Mutations in a nanobody designed against UPF0125 protein E6H57_08015

The starting design is a nanobody (VHH) that rests all three of its binding loops, CDR1 to CDR3, against UPF0125 protein E6H57_08015 from Pseudomonadota. All structures are computed, and every effect on binding is a judgment from a model's assessment of the predicted interface, not a measurement. Residues are numbered sequentially along each chain.

Target sequence: MATIRVEVVYARPEGADAVTVRLASDATVADALVASGILQRHPEALGSKVGIFGKLVAHDVRIADGDRVEIYRPLAIDPKEARRARAKQSKAARARRKRVR

Starting nanobody sequence: QVQLVESGGGLVQPGGSLRLSCAASGIDIRFAILGWYRQAPGKQRELVARSYFLGIKHYADSVKGRFTISRDNDKSTVYLQMNSLKPEDTAVYYCNIKSPNTPEFSLDESWGQGTQVTVSS

Predicted structure:
């Protein structure tokens, strides 16, 4: 039976949970997430966005041998967006935000 | 030890509705992929609907707008609401659950025994 190996990674400030899963060759992102057991170990990641090579992917997207499926933290934002969000919470940040685009 | 029991099938006229249920035991369906498949005589089993965790759903083109998959995690139950039924929907309907095989970091796939749906005038 043809199988693929896919790494599933959930990185947090205190460390990463990473596993390699074995799946059928027609597997999807969702299959990898289930097989990893990561969502059971880290229930707060249920509902998290998922990426492959930095690009967001849907749960039903087919995956390939050697892919690395990355589970992003809940409410995770692009670093540029995170800086803008924090800056927005101060008077200077709101003025500065209008000048930075 | 995962057991799936379908119910709610039966005979119905075209245009009618049925609601299928699948009671799952031995599994926490919150972290599973849930599905309904169907198989008509002499045909291959085909996917009808799939529920990913978090409410993401997929439907076969032939049933979009007519069928709705849902789940009740607390009751460990999967549903298929079938509206505007057509004779071509006649089939045995099977519940399917994909769950983790933790020791192997792979998937277990579980199937029910099926429930017959017959749409005939």

Nanobody Phe31 and Ile33 in CDR1 lie against the target's helical surface, while CDR2 extends to target loops around Leu46 and His59. In CDR3, Lys98 forms a salt bridge with target Asp31, Leu107 sits beside it, and Phe105 meets a target strand. Each mutant is built on and compared with the baseline, the best design so far. Mutations are always in the nanobody.

The first mutant changes phenylalanine 53 to leucine and proline 100 to glutamine. Phe53 contacts target Leu33, Val34, Leu39, Leu46 and His59, and Pro100 contacts Val34. Predicted affinity is essentially unchanged, so the baseline stays. Leu53 keeps only target Val34, while Gln100 hydrogen bonds to the backbone of target Ala35; the loss and gain may offset each other.

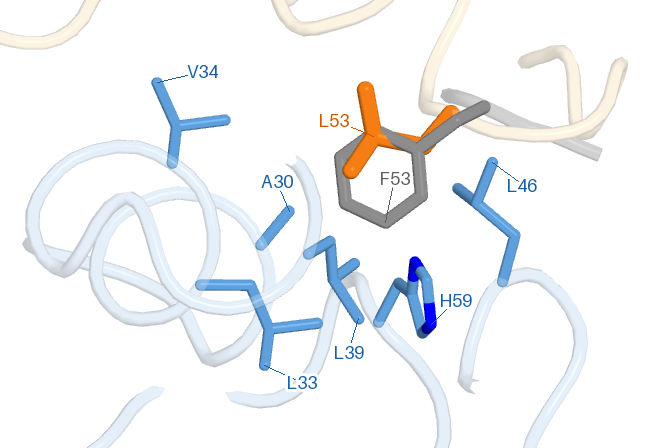
Phenylalanine 53 to leucine near target Val34, Leu39 and Leu46, with the old side chain gray, the new one orange and target residues blue. The close-ups each come from a single predicted structure, whose polar contacts are dashed; the text counts only contacts that most of the models share.

Next, phenylalanine 31 goes to tyrosine, lysine 98 to arginine and phenylalanine 105 to asparagine. Phe31 lies against target Leu39, Gln40 and Leu46, and Lys98 pairs with Asp31. Phe105 covers target Val19 and Val21 and shares a backbone hydrogen bond with Arg22. The set is computed to be very unfavorable. No reliable binding pose emerges, leaving the cause open, although arginine's bulkier tip might fit the salt bridge poorly.

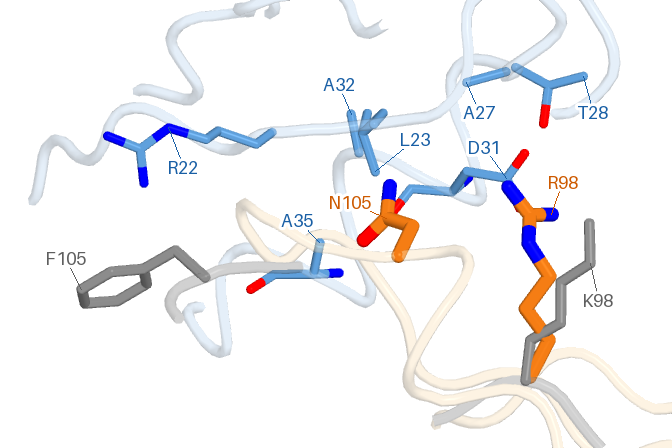
Phenylalanine 105 to asparagine and lysine 98 to arginine, overlaid on the baseline pose near target Arg22 and Asp31.

Another mutant combines phenylalanine 31 to asparagine, serine 106 to valine and leucine 107 to histidine. Besides Phe31, this replaces a serine that grazes target Arg22 and Ala35 and a leucine nestled among Leu23, Asp31, Val34 and Ala35. It is predicted to bind far more weakly. Its placement is uncertain, but putting polar groups at two largely hydrophobic sites is a plausible cost.

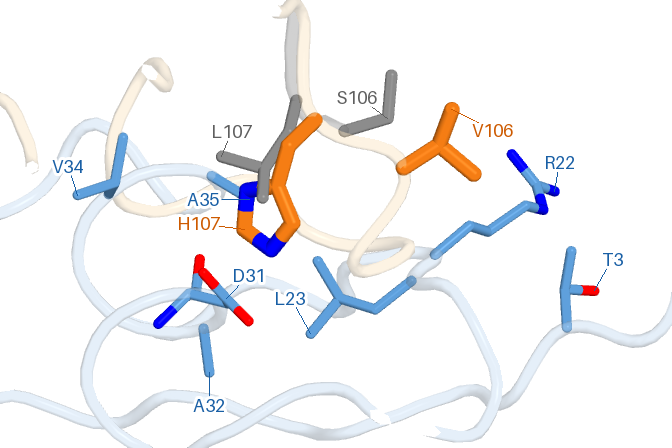
Leucine 107 to histidine and serine 106 to valine, overlaid on the baseline pose near target Leu23, Asp31 and Ala35.

Phenylalanine 31 to tryptophan is tested with isoleucine 33 to threonine and lysine 98 to phenylalanine. Ile33 contacts target Ala30, Val34 and Asp31, the partner of Lys98. The modelled interface deteriorates sharply. Trp31 keeps the phenylalanine's contacts, but Thr33 and Phe98 only brush target Val34, and CDR2 loses some contact. The missing salt bridge and reduced packing at 33 are the likelier causes.

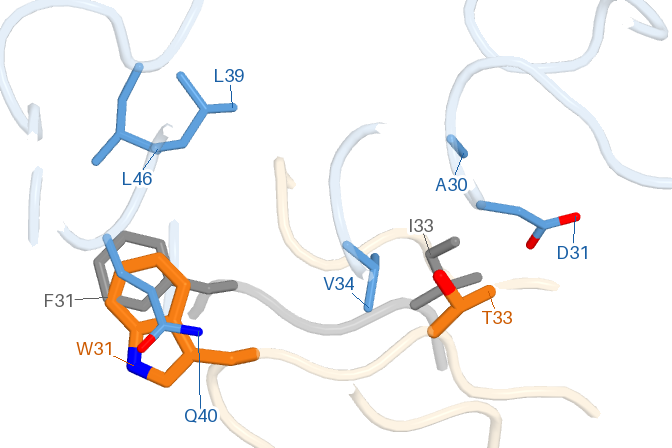
Phenylalanine 31 to tryptophan and isoleucine 33 to threonine, with target Asp31, Val34, Leu39 and Leu46.

The following mutant changes isoleucine 33 to arginine, serine 99 to glutamate and glutamate 104 to arginine. Ile33 sits against the target helix, whereas Ser99 and Glu104 make only glancing contact with target Val34 and Arg22, respectively. Predicted affinity decreases greatly. No dependable pose is found; crowding a long, charged side chain against target Ala30 and Val34 is one possible reason.

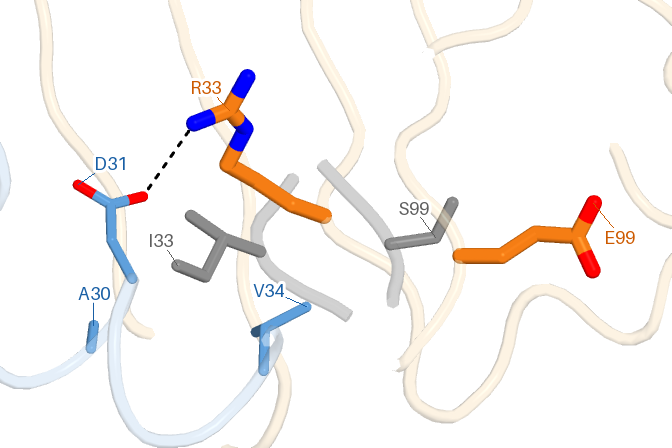
Isoleucine 33 to arginine and serine 99 to glutamate, beside target Ala30, Asp31 and Val34.

Phenylalanine 31 to tyrosine returns, now with leucine 54 to glycine and phenylalanine 105 to glycine. Leu54 touches target Leu46 and Gly47, and Phe105 covers the strand valines. The combination is predicted to be harmless but no better, and is not kept. Tyr31 preserves the ring's contacts, Gly54 hardly reaches the target, and Gly105 makes backbone hydrogen bonds with target Arg22 and Ala35. The backbone at 105 apparently matters more than the side chain.

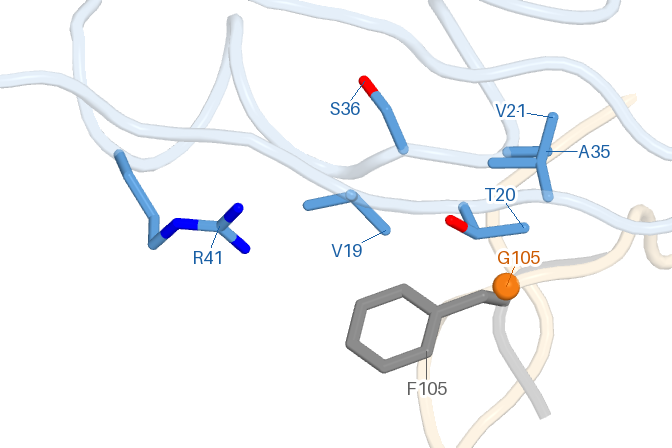
Phenylalanine 105 to glycine, near target Val19, Val21 and Ala35.

In CDR1, phenylalanine 31 is changed to methionine and isoleucine 33 to lysine, replacing the residues that meet target Leu39 and Val34, respectively. The pair is predicted to be very harmful. The model cannot place this mutant with confidence. A charge at 33 may again be at fault, though loss of the ring at 31 could contribute.

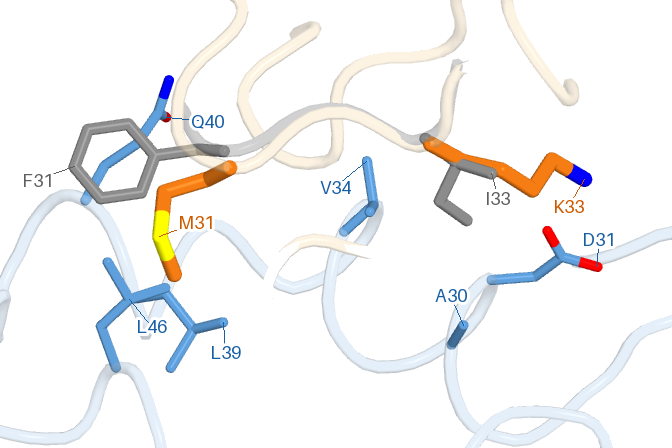
Phenylalanine 31 to methionine and isoleucine 33 to lysine, overlaid on the baseline pose near target Val34 and Leu39.

In CDR3, proline 100 goes to glycine, glutamate 104 to aspartate and serine 106 to alanine. Of these, only Pro100 makes substantial contact, with target Val34. The modelled interface holds roughly steady, and the baseline stands. All three new residues touch the target lightly, while nanobody His58 gains a hydrogen bond to target Asp60. These peripheral positions seem to accept small side chains.

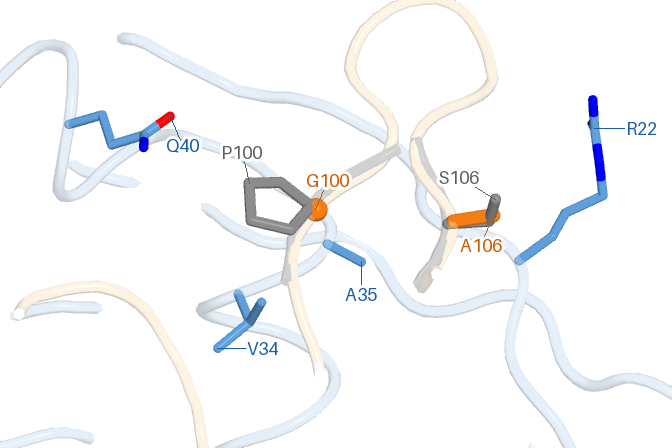
Proline 100 to glycine and serine 106 to alanine, with target Arg22, Val34 and Ala35.

Tyrosine 52 to phenylalanine is paired with phenylalanine 105 to leucine. Tyr52 contacts target Ala30, His59 and Asp60, while Phe105 lies on the strand. The pair is computed to be neutral and is set aside. Phe52 retains only target Ala30, and Leu105 keeps Val21 and the backbone bond to Arg22. Neither the hydroxyl at 52 nor the ring at 105 appears essential.

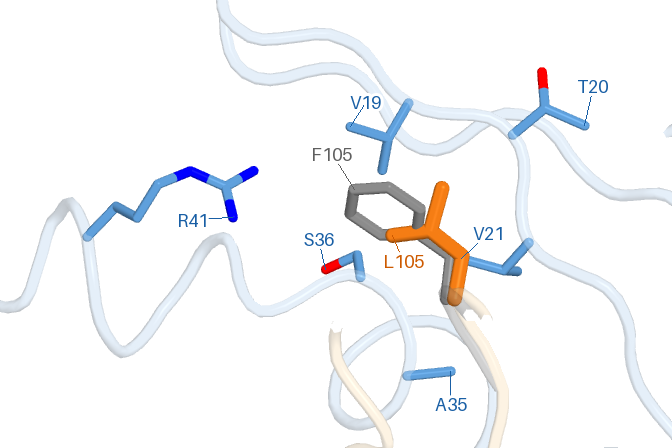
Phenylalanine 105 to leucine, beside target Val19 and Val21.

Within CDR2, phenylalanine 53 becomes tyrosine and leucine 54 becomes valine; both original residues touch target Leu46. This mutant is predicted to bind about as tightly as the baseline, which remains. Tyr53 keeps the ring's contacts and adds target Ala30, while Val54 trades Leu46 for His59. These conservative changes seem to rearrange packing without improving it.

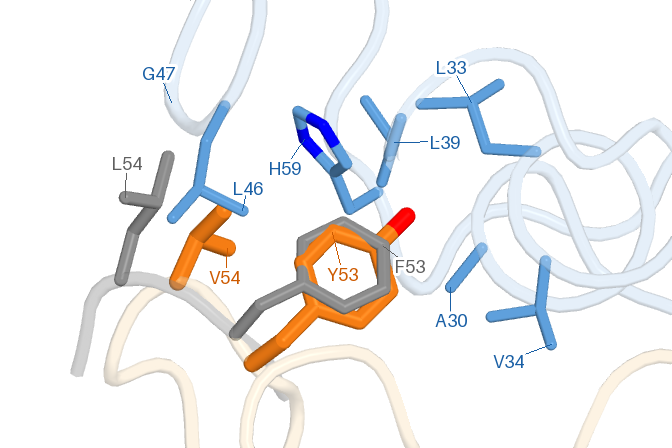
Phenylalanine 53 to tyrosine and leucine 54 to valine, among target Ala30, Val34, Leu46 and His59.

Three previously tried mutations are then combined: phenylalanine 53 to leucine, leucine 54 to glycine and phenylalanine 105 to asparagine. They replace bulky groups facing target Val34, Leu46 and the strand valines. Predicted affinity increases, and this mutant becomes the baseline. Leu53 contacts target Val34 and Leu39, Gly54 skims Leu46 and Gly47, and Asn105 keeps both valines and the Arg22 backbone bond. Contacts shrink overall, so they do not explain the gain, and no single mutation can be credited. With Tyr31 and Asn105 each now tolerated elsewhere, Arg98 becomes the main suspect in the second mutant.

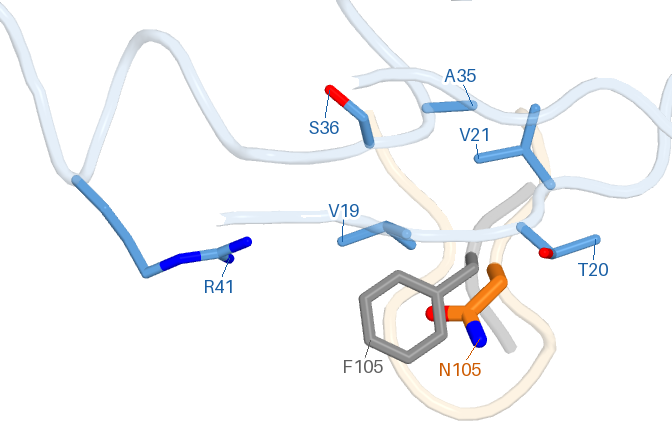
Phenylalanine 105 to asparagine, alongside target Val19, Thr20 and Val21.

On this baseline, serine 99 goes to threonine and leucine 107 to glutamine. Ser99 grazes target Val34, and Leu107 contacts Leu23, Asp31, Val34 and Ala35. The result is predicted to bind more weakly. Thr99 remains marginal, while Gln107 hydrogen bonds to target Asp31 but abandons the nonpolar neighbors. The new bond probably does not repay the lost hydrophobic packing.

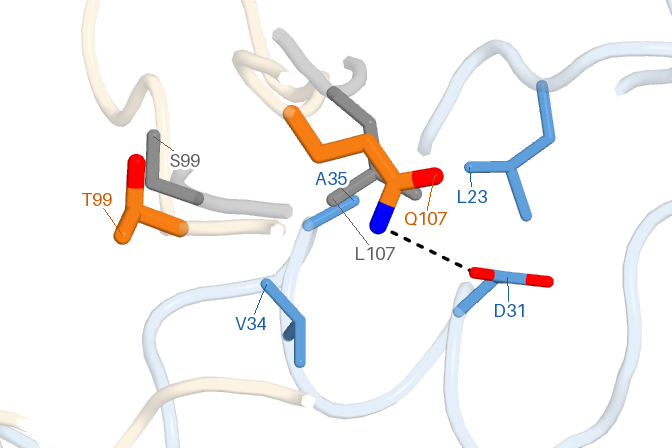
Leucine 107 to glutamine and serine 99 to threonine, with target Leu23, Asp31, Val34 and Ala35.

The next mutant carries phenylalanine 31 to alanine, asparagine 105 to proline and leucine 107 to isoleucine. Phe31 now contacts target Leu39 and Gln40, Asn105 bonds to the strand, and Leu107 lies between strand and helix. Together they are computed to be strongly unfavorable. Ala31 loses target Leu39 and Ile107 loses Val34. Pro105, which has no amide hydrogen to donate, loses the Arg22 bond along with Val21. Any of these could contribute, and a new backbone bond from nanobody Ser106 to target Ala35 does not compensate.

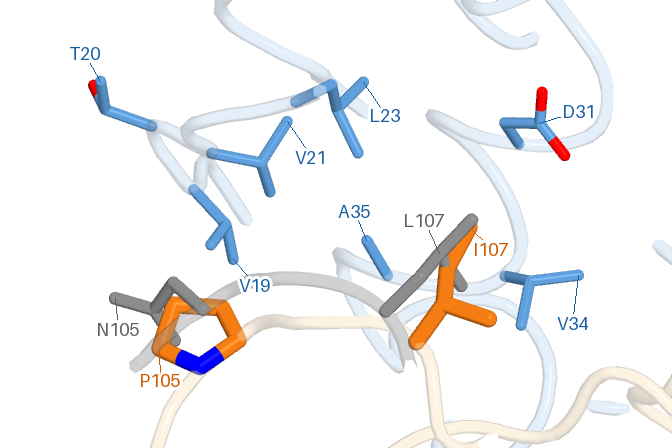
Leucine 107 to isoleucine and asparagine 105 to proline, near target Val19, Val21, Leu23 and Val34.

Glycine 54 is changed back to leucine, together with serine 99 to arginine and leucine 107 to valine. Gly54 and Ser99 touch the target only lightly, whereas Leu107 reaches from its helix to Leu23. The modelled interface deteriorates markedly. Leu54 meets target Gly47 and His59, Arg99 finds no real partner, and Val107 falls short of Leu23. Leucine's reach at 107 may matter, though the other mutations cannot be excluded.

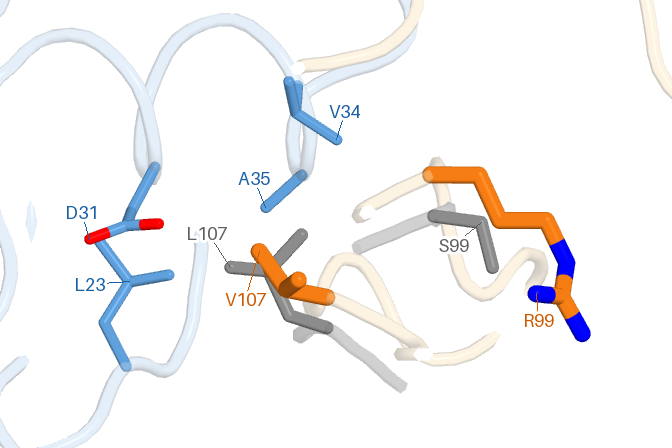
Leucine 107 to valine and serine 99 to arginine, beside target Leu23, Asp31 and Val34.

Serine 99 to leucine and proline 100 to tyrosine alter neighboring residues, the first grazing target Val34 and the second resting on it. Predicted affinity decreases. Leu99 adds little, yet Tyr100 spreads across target Val34, Ala35, Ser36 and Gly37, so the contacts do not account for the decline. The larger side chains may strain the loop.

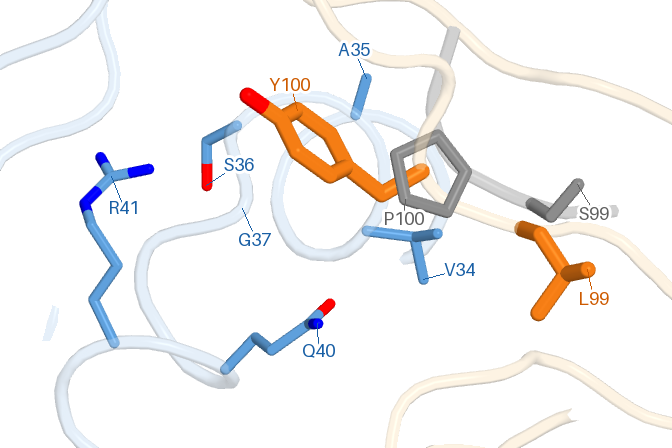
Proline 100 to tyrosine and serine 99 to leucine, near target Val34 through Gly37.

Isoleucine 56 to serine is then combined with proline 100 to glutamine. Ile56 contacts target His59, and Pro100 contacts Val34. The modelled interface improves, and both mutations join the baseline. Ser56 withdraws to a faint contact, Gln100 hydrogen bonds to the backbone of target Ala35, and nanobody Leu53 now reaches target Leu46. The hydrogen bond may help, but it also appeared in the neutral first mutant, so its value may depend on context.

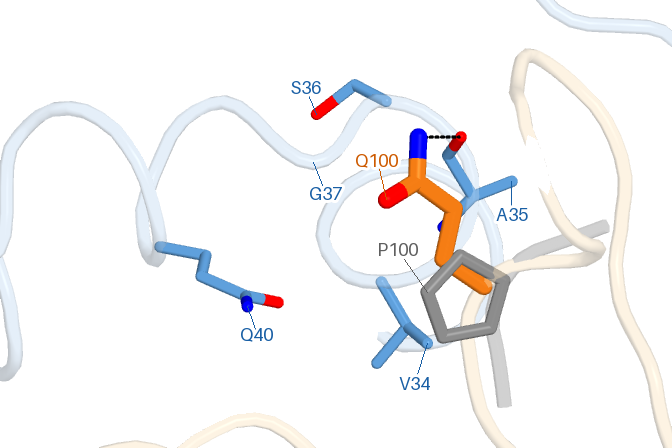
Proline 100 to glutamine, with target Val34, Ala35 and Ser36.

From here, phenylalanine 31 goes to glutamine and serine 106 to lysine. Phe31 spans target Leu39, Gln40, Pro43 and Leu46, while Ser106 brushes Arg22 and Ala35. This mutant is predicted to bind much more weakly. Gln31 retains only target Gln40, and Lys106 gains nothing. Nanobody Leu53 loses target Leu46, and Asn105 loses its backbone bond. Uncovering the hydrophobic patch is a likely cause, perhaps compounded by a positive charge near target Arg22.

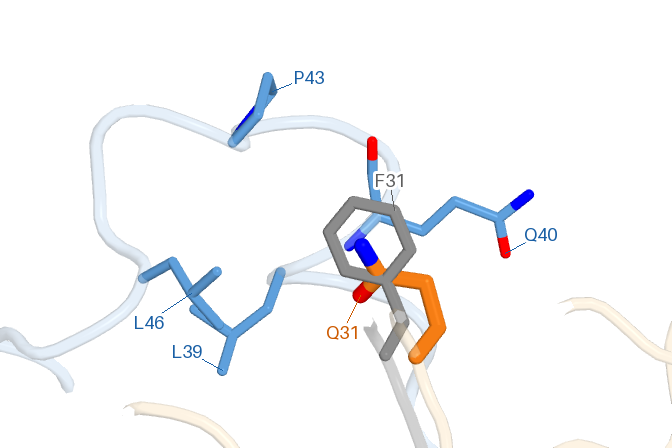
Phenylalanine 31 to glutamine, facing target Leu39, Gln40, Pro43 and Leu46.

Asparagine 105 to arginine is tested with serine 106 to alanine, changing the residue bonded to target Arg22 and its lightly engaged neighbor. Predicted affinity stays about level, so neither is adopted. Arg105 keeps target Val19, Val21 and the backbone bond, and Ala106 remains peripheral, again suggesting that the side chain at 105 can vary widely.

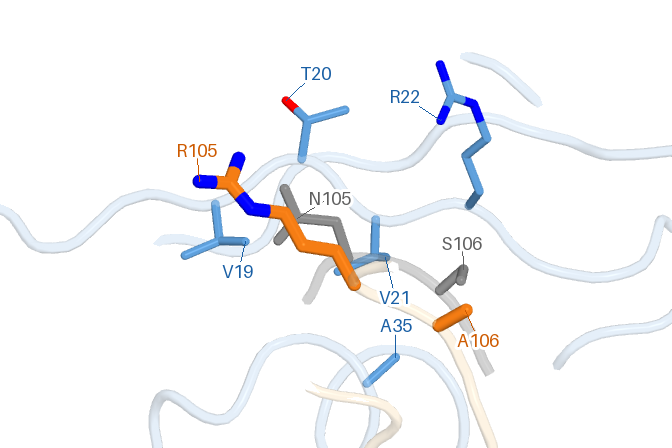
Asparagine 105 to arginine and serine 106 to alanine, along target Val19 through Arg22.

The best design overall carries Leu53, Gly54, Ser56, Gln100 and Asn105. Its interface is modelled with confidence, and it is predicted to bind more tightly than the starting design.

Final nanobody sequence: QVQLVESGGGLVQPGGSLRLSCAASGIDIRFAILGWYRQAPGKQRELVARSYLGGSKHYADSVKGRFTISRDNDKSTVYLQMNSLKPEDTAVYYCNIKSQNTPENSLDESWGQGTQVTVSS

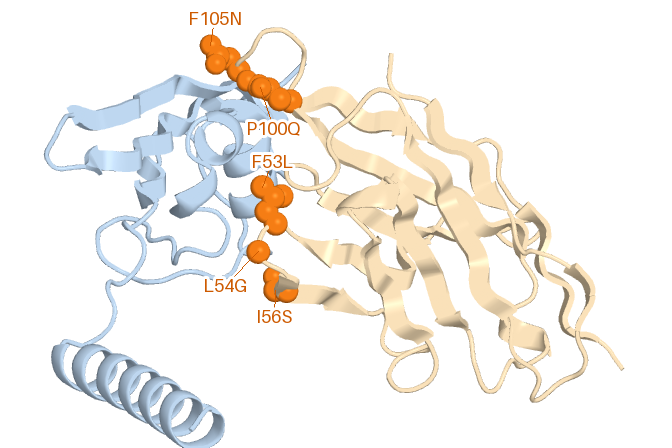
The final complex, with the target pale blue, the nanobody pale orange and side chains that differ from the start as orange spheres.

Although every mutation was tested in combination, the predictions favor a consistent core. They favor phenylalanine or tyrosine at nanobody position 31 over target Leu39 and Leu46, isoleucine at 33 against Ala30 and Val34, lysine at 98 paired with Asp31, and leucine at 107 bridging Leu23 and the helix. Position 105 accepts side chains from glycine to arginine, provided its backbone can still bond to target Arg22. Around this core, the preferred design has leucine at 53, small residues at 54 and 56, and a glutamine at 100 that reaches the backbone of target Ala35.

The predictions argue against nonaromatic residues at 31, polar or charged ones at 33, replacing Lys98 or Leu107, and proline at 105. Larger side chains at 99 and 106 appear only in mutants predicted to be weaker, so these positions are best kept small. Added contact alone is a poor guide to predicted affinity on this target.